The starting design is a 73-residue minibinder that lays its second and third helices against a RICIN domain-containing protein from Streptomyces, on a surface made mostly of loops.

Target: MTAPQATGPIHLTQSAGNCVDNDSNLLEDGNKIEIAGCNGTPAQQFQVHNDGTIRNQGMCLNATNAGVDNRTPIELRTCDSSAGSQQFLPRADGGVYSPASGRCLDLGGFNTTPGTQLWLFGCNPSAAQRWTVPALGTAPLPVPVP

Starting design: MIDPDLLAEMDRELQRMYDDFKQSDDRSETAFNQALDQGMMEALDRYGPGLSDDEQTDYYFILYPKYMAKYRQ

In silico complex, binder last:
């Protein structure tokens, strides 16, 4: 049985009150993706899509400028499912893997100060890379048909 | 590749962090995860110039679980 596309928060597994947040709920390319207190607003509602993207309100998590190095910031951007910079793959261990960089979604220094921007960092066992995410959807994305 | 002298330097710094943490008011696991990850980042900043991103990951895989095990005992 396939599950419908789930929408919900992404939060630190070790600190469930700290959620991934689209800063100020701006739906603009380059907008900061940060940690903030979980608040139930649309800025914190994400979907994990089967095309490898993670989306907030129809826009995608993106590694800024398609960077692949440690500390590359994570932003919100218009979805392009062919862009490696927008591939974020949840793993069973709670990591969110970026195959284009070989790195993982990371909260630097496990710094839960609200407004701290997320970044890429080498995949490691730290709690800064353990995320609880919504269930992967199996429904097709809406796409034009020729 | 792990350099045993560099590992020992980082380990000494983390041991000092651990000893200081045991004297802190907030000794929750959340607080320890933060202290340990900050300590790892500081150690990599101090001793890690010259390490590739992949090499830094190797040190994380040794040191982070070591100190989490000490905390949980």
């Amino acid at each position: 049985m396939t599950a419908p596309q789930a929408t919900g928060p992404i939060h630190l597994t070790q600190s469930a009150g700290n959620c991934v947040d689209n800063d100020s709920n701006l739906l603009e390319d380059g907008n900061k993706i940060e940690i903030a207190g979980c608040n139930g607003t649309p800025a914190q509602q994400f979907q994990v899509h089967n095309d490898g993207t993670i989306r907030n309100q129809g826009m995608c998590l993106n590694a800024t400028n398609a960077g692949v190095d440690n500390r590359t910031p994570i932003e919100l951007r218009t979805c392009d499912s062919s862009a490696g910079s927008q591939q974020f793959l949840p793993r069973a261990d709670g990591g969110v893997y970026s195959p284009a960089s070989g790195r993982c979604l990371d909260l630097g220094g496990f710094n839960t100060t609200p407004g701290t921007q997320l970044w890429l960092f080498g995949c490691n066992p730290s709690a800064a890379q353990r995320w609880t995410v919504p269930a992967l959807g199996t429904a097709p994305l809406p796409v034009p048909v020729p | 590749m792990i350099d045993p002298d560099l590992l020992a330097e980082m380990d000494r710094e983390l041991q000092r962090m651990y000893d200081d943490f045991k004297q802190s008011d907030d000794r929750s696991e959340t607080a320890f995860n933060q202290a340990l990850d900050q300590g790892m980042m500081e150690a990599l900043d101090r001793y890690g110039p010259g390490l590739s991103d992949d090499e830094q990951t190797d040190y994380y895989f040794i040191l982070y679980p070591k100190y989490m095990a000490k905390y949980r005992q």

Helix 2 runs from the target's Q14 past G109 and F110 to W119 and R71. Helix 3 reaches from the target's N70 and R103 across F121 to the loop at N124 to S126. All structures and outcomes here come from computation, and no affinity is measured. Each mutant is compared with the parent, the best design up to that point.

The binder's N33 rests against the target's F110 and A127. What does N33->V do?

Prediction: The effect is large and positive, and this mutant becomes the parent. Valine keeps the same neighbors and probably suits their nonpolar surface better than an amide does. Nearby, the binder's D37 trades hydrogen bonds to the target backbone for one to S126.

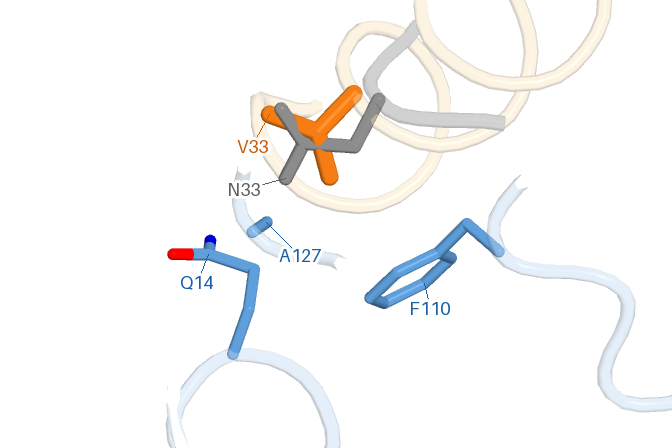
N33->V beside the target's Q14, F110 and A127, with the old side chain gray, the new one orange and target residues blue. Dashes in these pictures mark polar contacts in a single prediction; only those that persist from model to model count as bonds in the text.

Q34 lies on the target's F110, while D53 forms a salt bridge with its R103. How do Q34->E and D53->E fare together?

Prediction: They are predicted to weaken binding greatly. Both contacts survive, but E53 now presses against the target's D69. Crowding like charges may be costly, though E34 could also be responsible.

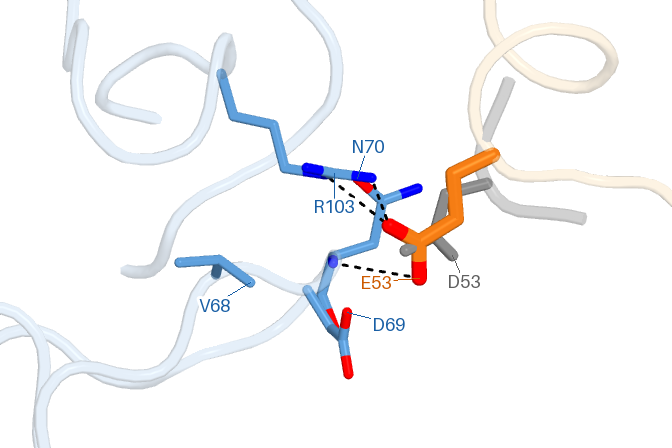
D53->E near the target's D69, N70 and R103.

Y60 covers the target's F121, N124 and S126. What happens with Y60->S?

Prediction: The effect is strongly negative. Serine reaches only N124, suggesting that this patch needs a large side chain to cover it.

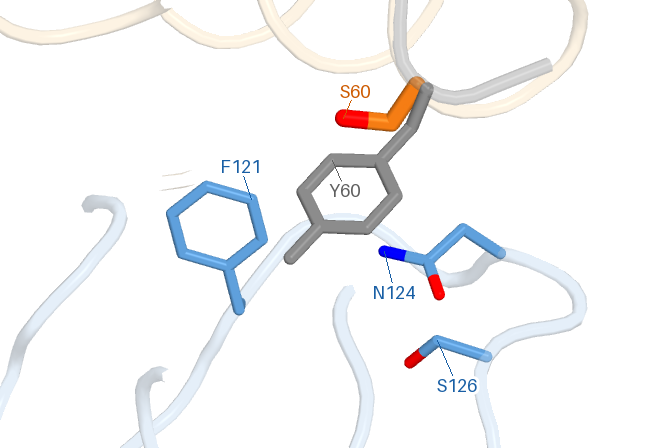
Y60->S with the target's F121, N124 and S126.

Q34 sits on the target's F110, and T57 only grazes its G122 and C123. What about Q34->K with T57->V?

Prediction: The pair is predicted to strengthen binding, and both mutations join the parent. K34 stays on F110 and adds a hydrogen bond to the target's T112, while V57 settles against F121 and G122. Either could supply the gain.

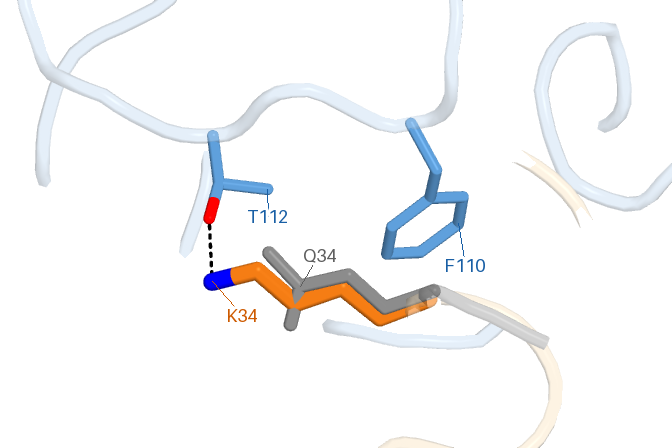
Q34->K with the target's F110 and T112.

D37 nestles against the target's G109 and F110 and hydrogen-bonds to S126. What does lengthening it with D37->E do?

Prediction: Modelled binding is much weaker. Glutamate keeps those contacts and adds a hydrogen bond to the target's A128 backbone, so the contacts do not explain the loss. The longer chain may fit only with strain.

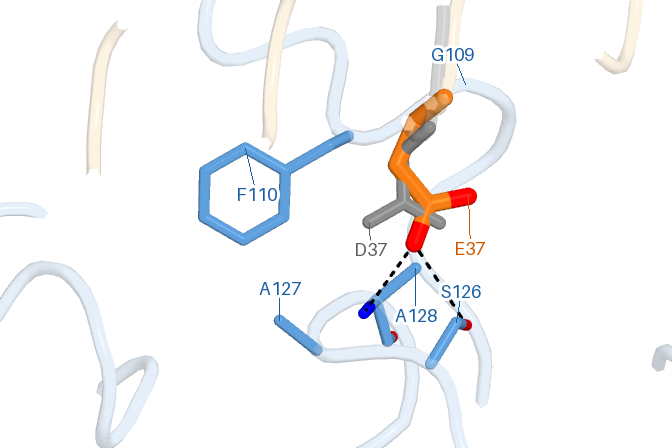
D37->E among the target's G109, F110, S126 and A128.

E29 hydrogen-bonds to the target's Q14, and V33 touches Q14, F110 and A127. How does E29->T with V33->W compare?

Prediction: The effect is large and negative. T29 makes no lasting contact, W33 leaves F110, and D37 loses its bond to the target's S126. Tryptophan may be too bulky, but its effect cannot be separated from that of T29.

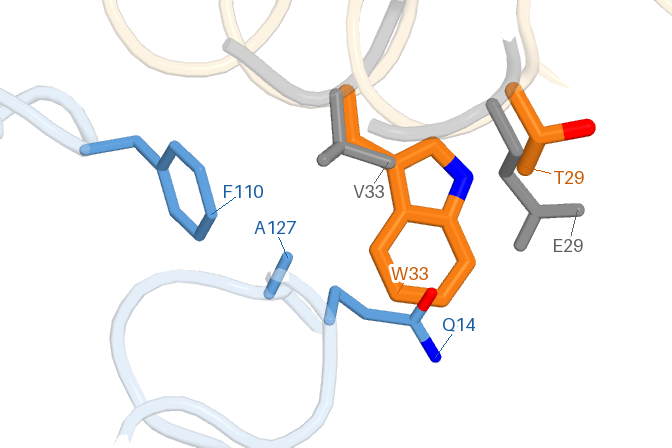
V33->W and E29->T near the target's Q14, F110 and A127.

Q38 makes a backbone hydrogen bond with the target's G109, and M41 lies on its W119 and F121. What follows from Q38->K and M41->L?

Prediction: The effect is positive, and both are carried forward. K38 keeps the backbone bond, while L41 sits against the target's G108, G109 and W119. Leucine may fit snugly beside the glycines, although lysine's charge could contribute too.

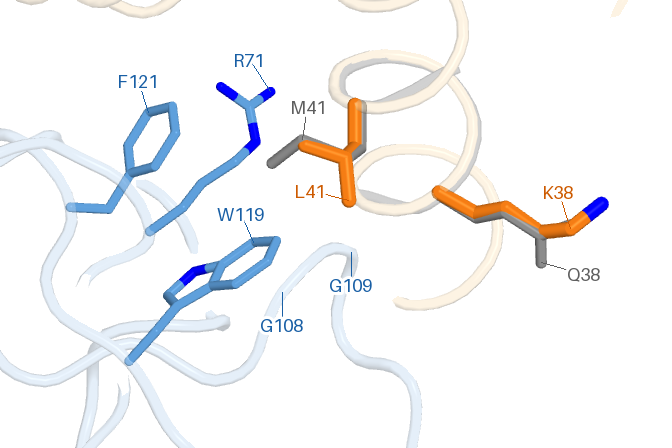
M41->L and Q38->K near the target's G108, G109, W119 and F121.

With L41 now touching the target's G108, G109 and W119, what does L41->V do?

Prediction: It is predicted to weaken binding. Valine retains only G109 and is probably too short to span the site.

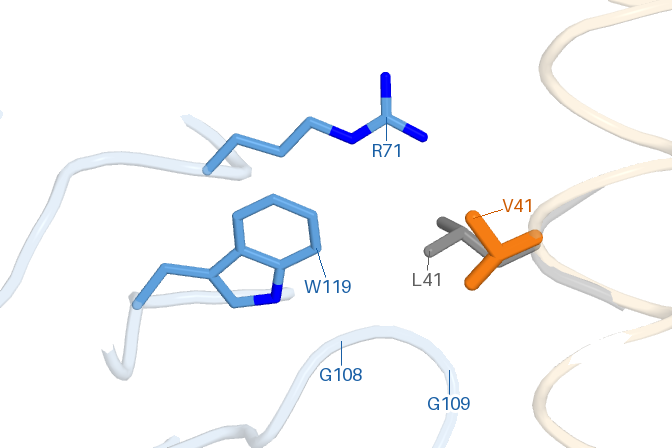
L41->V with the target's G108, G109 and W119.

What if L41->E, at that same site, is combined with Y60->F, which removes the hydroxyl from the ring covering the target's F121, N124 and S126?

Prediction: The effect is negative. E41 keeps leucine's neighbors and gains a salt bridge with the target's R71, while F60 loses S126. The bridge may not repay placing a charge against W119, or the hydroxyl may matter.

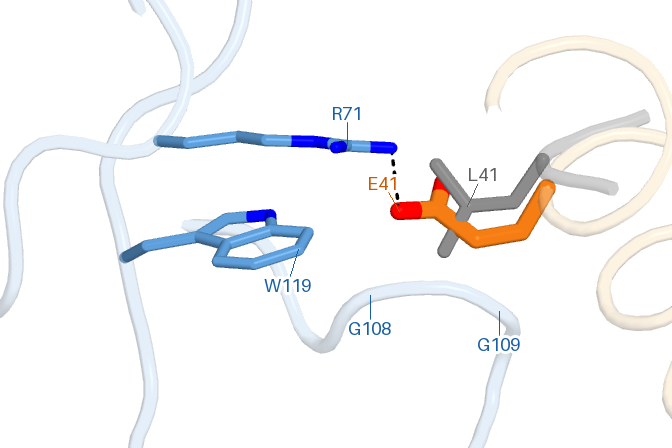
L41->E with the target's R71, G108, G109 and W119.

Q56 only brushes the target's N70, R71 and F121. How does Q56->P fare alongside L41->E?

Prediction: Computed binding weakens. E41 bridges to the target's R71 but leaves G108 and W119, and P56 touches F121. Lost nonpolar packing and a proline within a helix are both plausible costs.

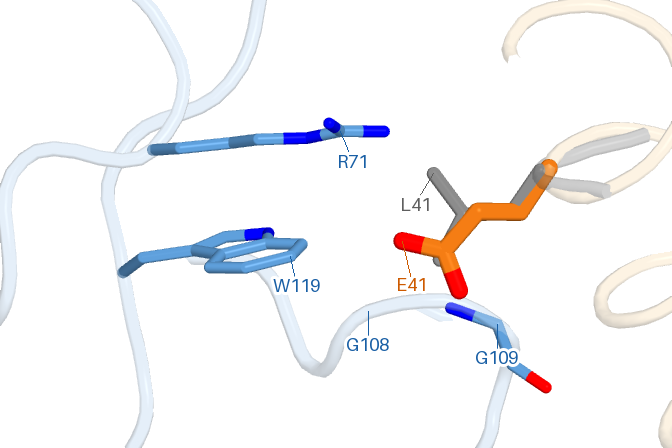
L41->E near the target's R71, G109 and W119.

What about Q56->I alone at that lightly engaged position?

Prediction: It is predicted to weaken binding sharply. Isoleucine meets the target's F121 and new contacts appear elsewhere, so the contacts offer no clear explanation.

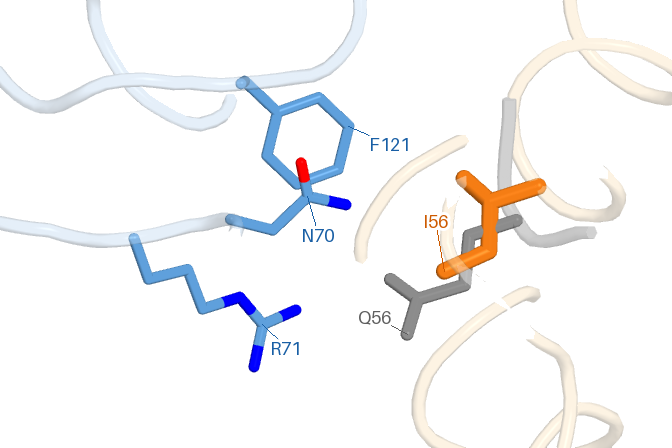
Q56->I with the target's N70, R71 and F121.

K34 lies on the target's F110 and hydrogen-bonds to T112, while Q56 hardly reaches the target. What do K34->L and Q56->H do?

Prediction: The effect is strongly negative. L34 keeps F110 but cannot bond to T112, and H56 remains at the margin. The missing bond may matter, though other replacements for Q56 also fare poorly.

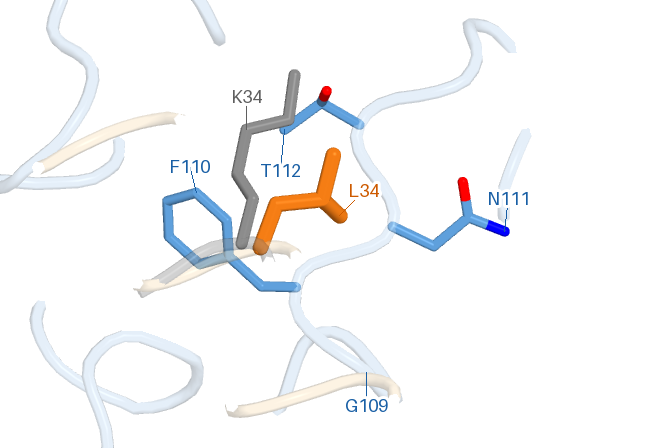
K34->L with the target's F110 and T112.

D37->N preserves the shape of the residue between the target's G109, F110 and S126 but removes its charge. What is the result?

Prediction: Modelled binding is weaker. Asparagine keeps the same partners, while the binder's E29 loses the target's Q14 and T30 gains a bond to it. A carboxylate may accept the S126 hydrogen bond better than an amide.

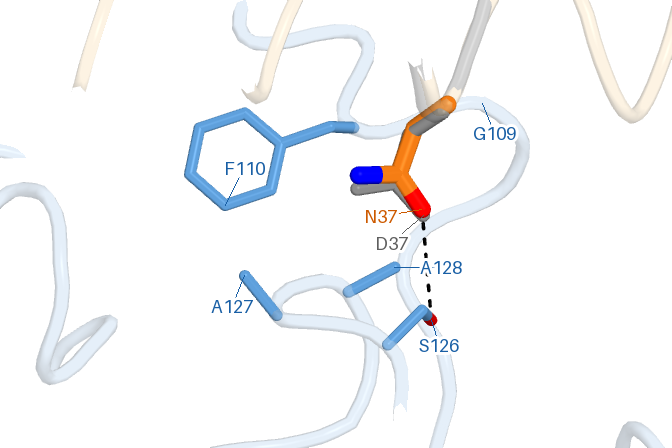
D37->N with the target's G109, F110 and S126.

D53 bonds to the target's N70 and R103, close to the negatively charged D69. How does D53->S fare?

Prediction: The effect is large and negative. Serine holds N70 and avoids the like charge but loses the salt bridge. The binder's D54 pairs with R103 instead, apparently an inadequate substitute.

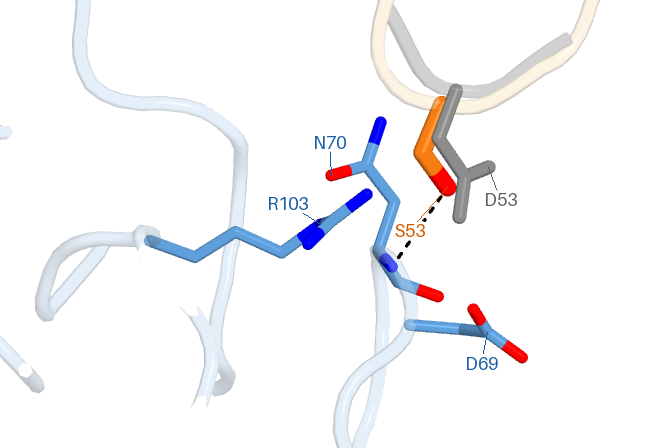
D53->S with the target's D69, N70 and R103.

E29 hydrogen-bonds to the target's Q14, and K38 meets G109 through its backbone. What happens when E29->R and K38->D reverse both charges?

Prediction: The pair is predicted to weaken binding. Both positions keep their contacts, leaving the cause unclear.

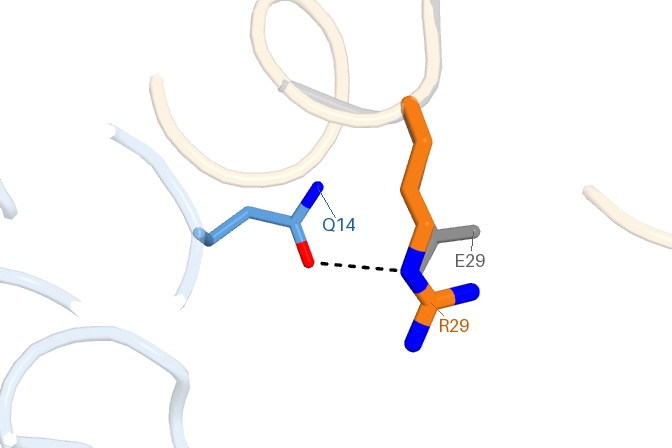
E29->R beside the target's Q14.

L41 rests on the target's G108, G109 and W119, and D54 just skims R103. What about L41->F with D54->K?

Prediction: The effect is negative. F41 has the same neighbors as leucine, and K54 makes no stable contact. The ring may be too large, or lysine may be unwelcome near the positive R103.

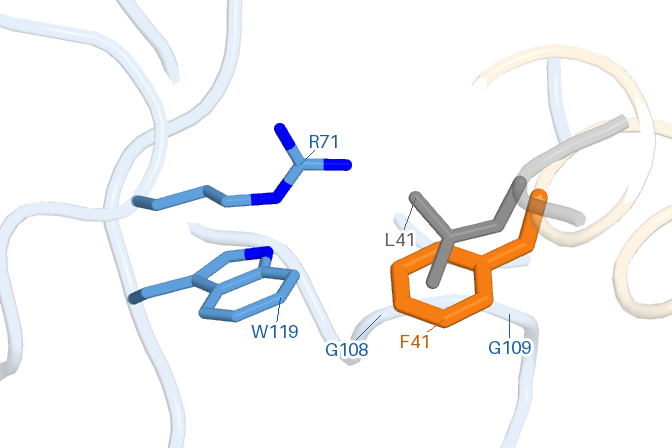
L41->F with the target's G108, G109 and W119.

What if E29->R, beside the target's Q14, accompanies D53->G at the N70 and R103 site?

Prediction: Computed binding falls steeply. R29 still holds Q14, but G53 loses the hydrogen bonds and salt bridge. That loss is the likelier cause, given the serine result.

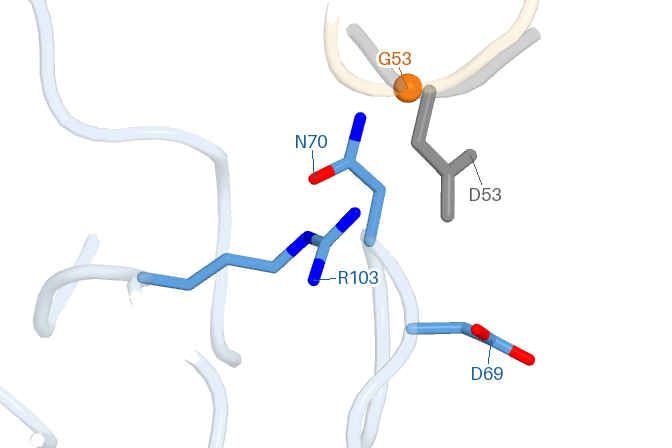
D53->G with the target's D69, N70 and R103.

D37 and K38 both meet the target's G109, and D37 also touches F110 and S126. How do D37->F and K38->M compare?

Prediction: The effect is strongly negative. The complex cannot be modelled reliably, so the new contacts are unknown. A ring may not fit where even glutamate fares badly.

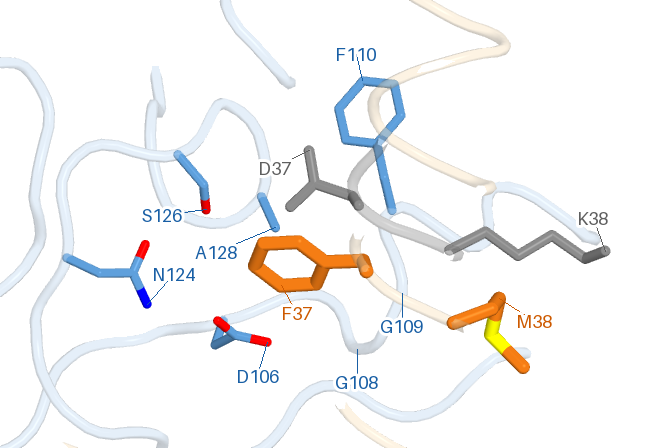
D37->F and K38->M, in an uncertain placement near the target's G109, F110 and S126.

V33 sits among the target's Q14, F110 and A127. What does V33->G do?

Prediction: It is predicted to weaken binding greatly. Glycine scarcely reaches F110, and the binder's E29 loses Q14 as well. Removing the side chain probably leaves a gap and may loosen the helix.

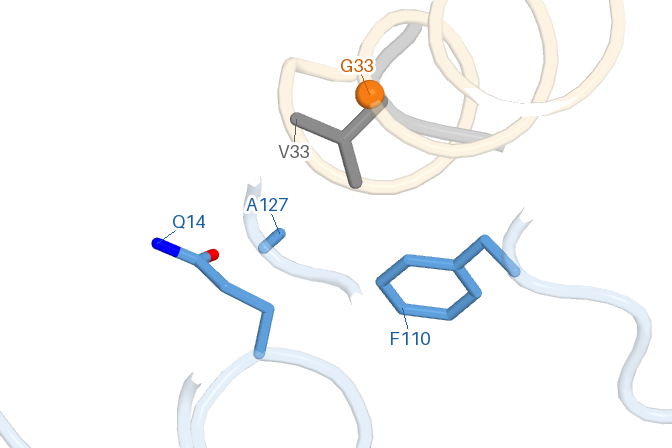
V33->G with the target's Q14, F110 and A127.

The best design overall carries N33->V, Q34->K, Q38->K, M41->L and T57->V. Its interface is modelled with confidence, and its predicted binding is much stronger than that of the starting design.

Final design: MIDPDLLAEMDRELQRMYDDFKQSDDRSETAFVKALDKGMLEALDRYGPGLSDDEQVDYYFILYPKYMAKYRQ

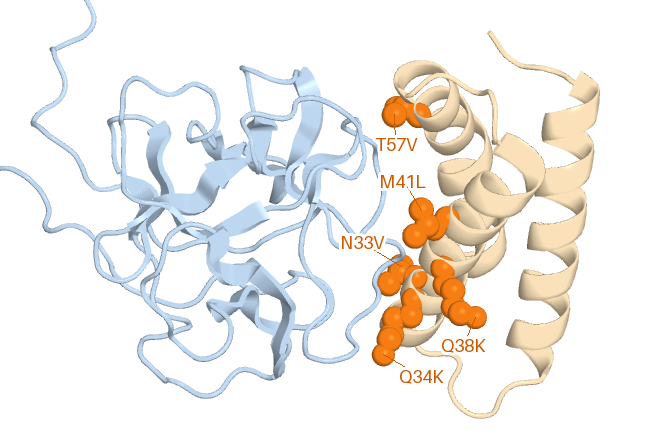
The final complex, with the target pale blue, the binder pale orange and the side chains that differ from the start as orange spheres.

For this target, the predictions favor well-fitted nonpolar side chains alongside short acidic ones. Binder position 33 does best with valine against the target's F110 and A127, position 41 with leucine against G108, G109 and W119, and position 60 with tyrosine over F121, N124 and S126. Aspartate is preferred at 37, bonding to the target's S126, and at 53, pairing with its R103. Lysines at 34 and 38 and valine at 57 belong to favored combinations, though none is tested alone.

The predictions argue against shrinking binder positions 33, 41 or 60, lengthening or neutralizing D37, removing the charge of D53, and replacing Q56 despite its light contact. Bulky rings at 33, 37 and 41 and glutamate at 41 also fare poorly, though only in double mutants. An added contact does not by itself mean stronger predicted binding.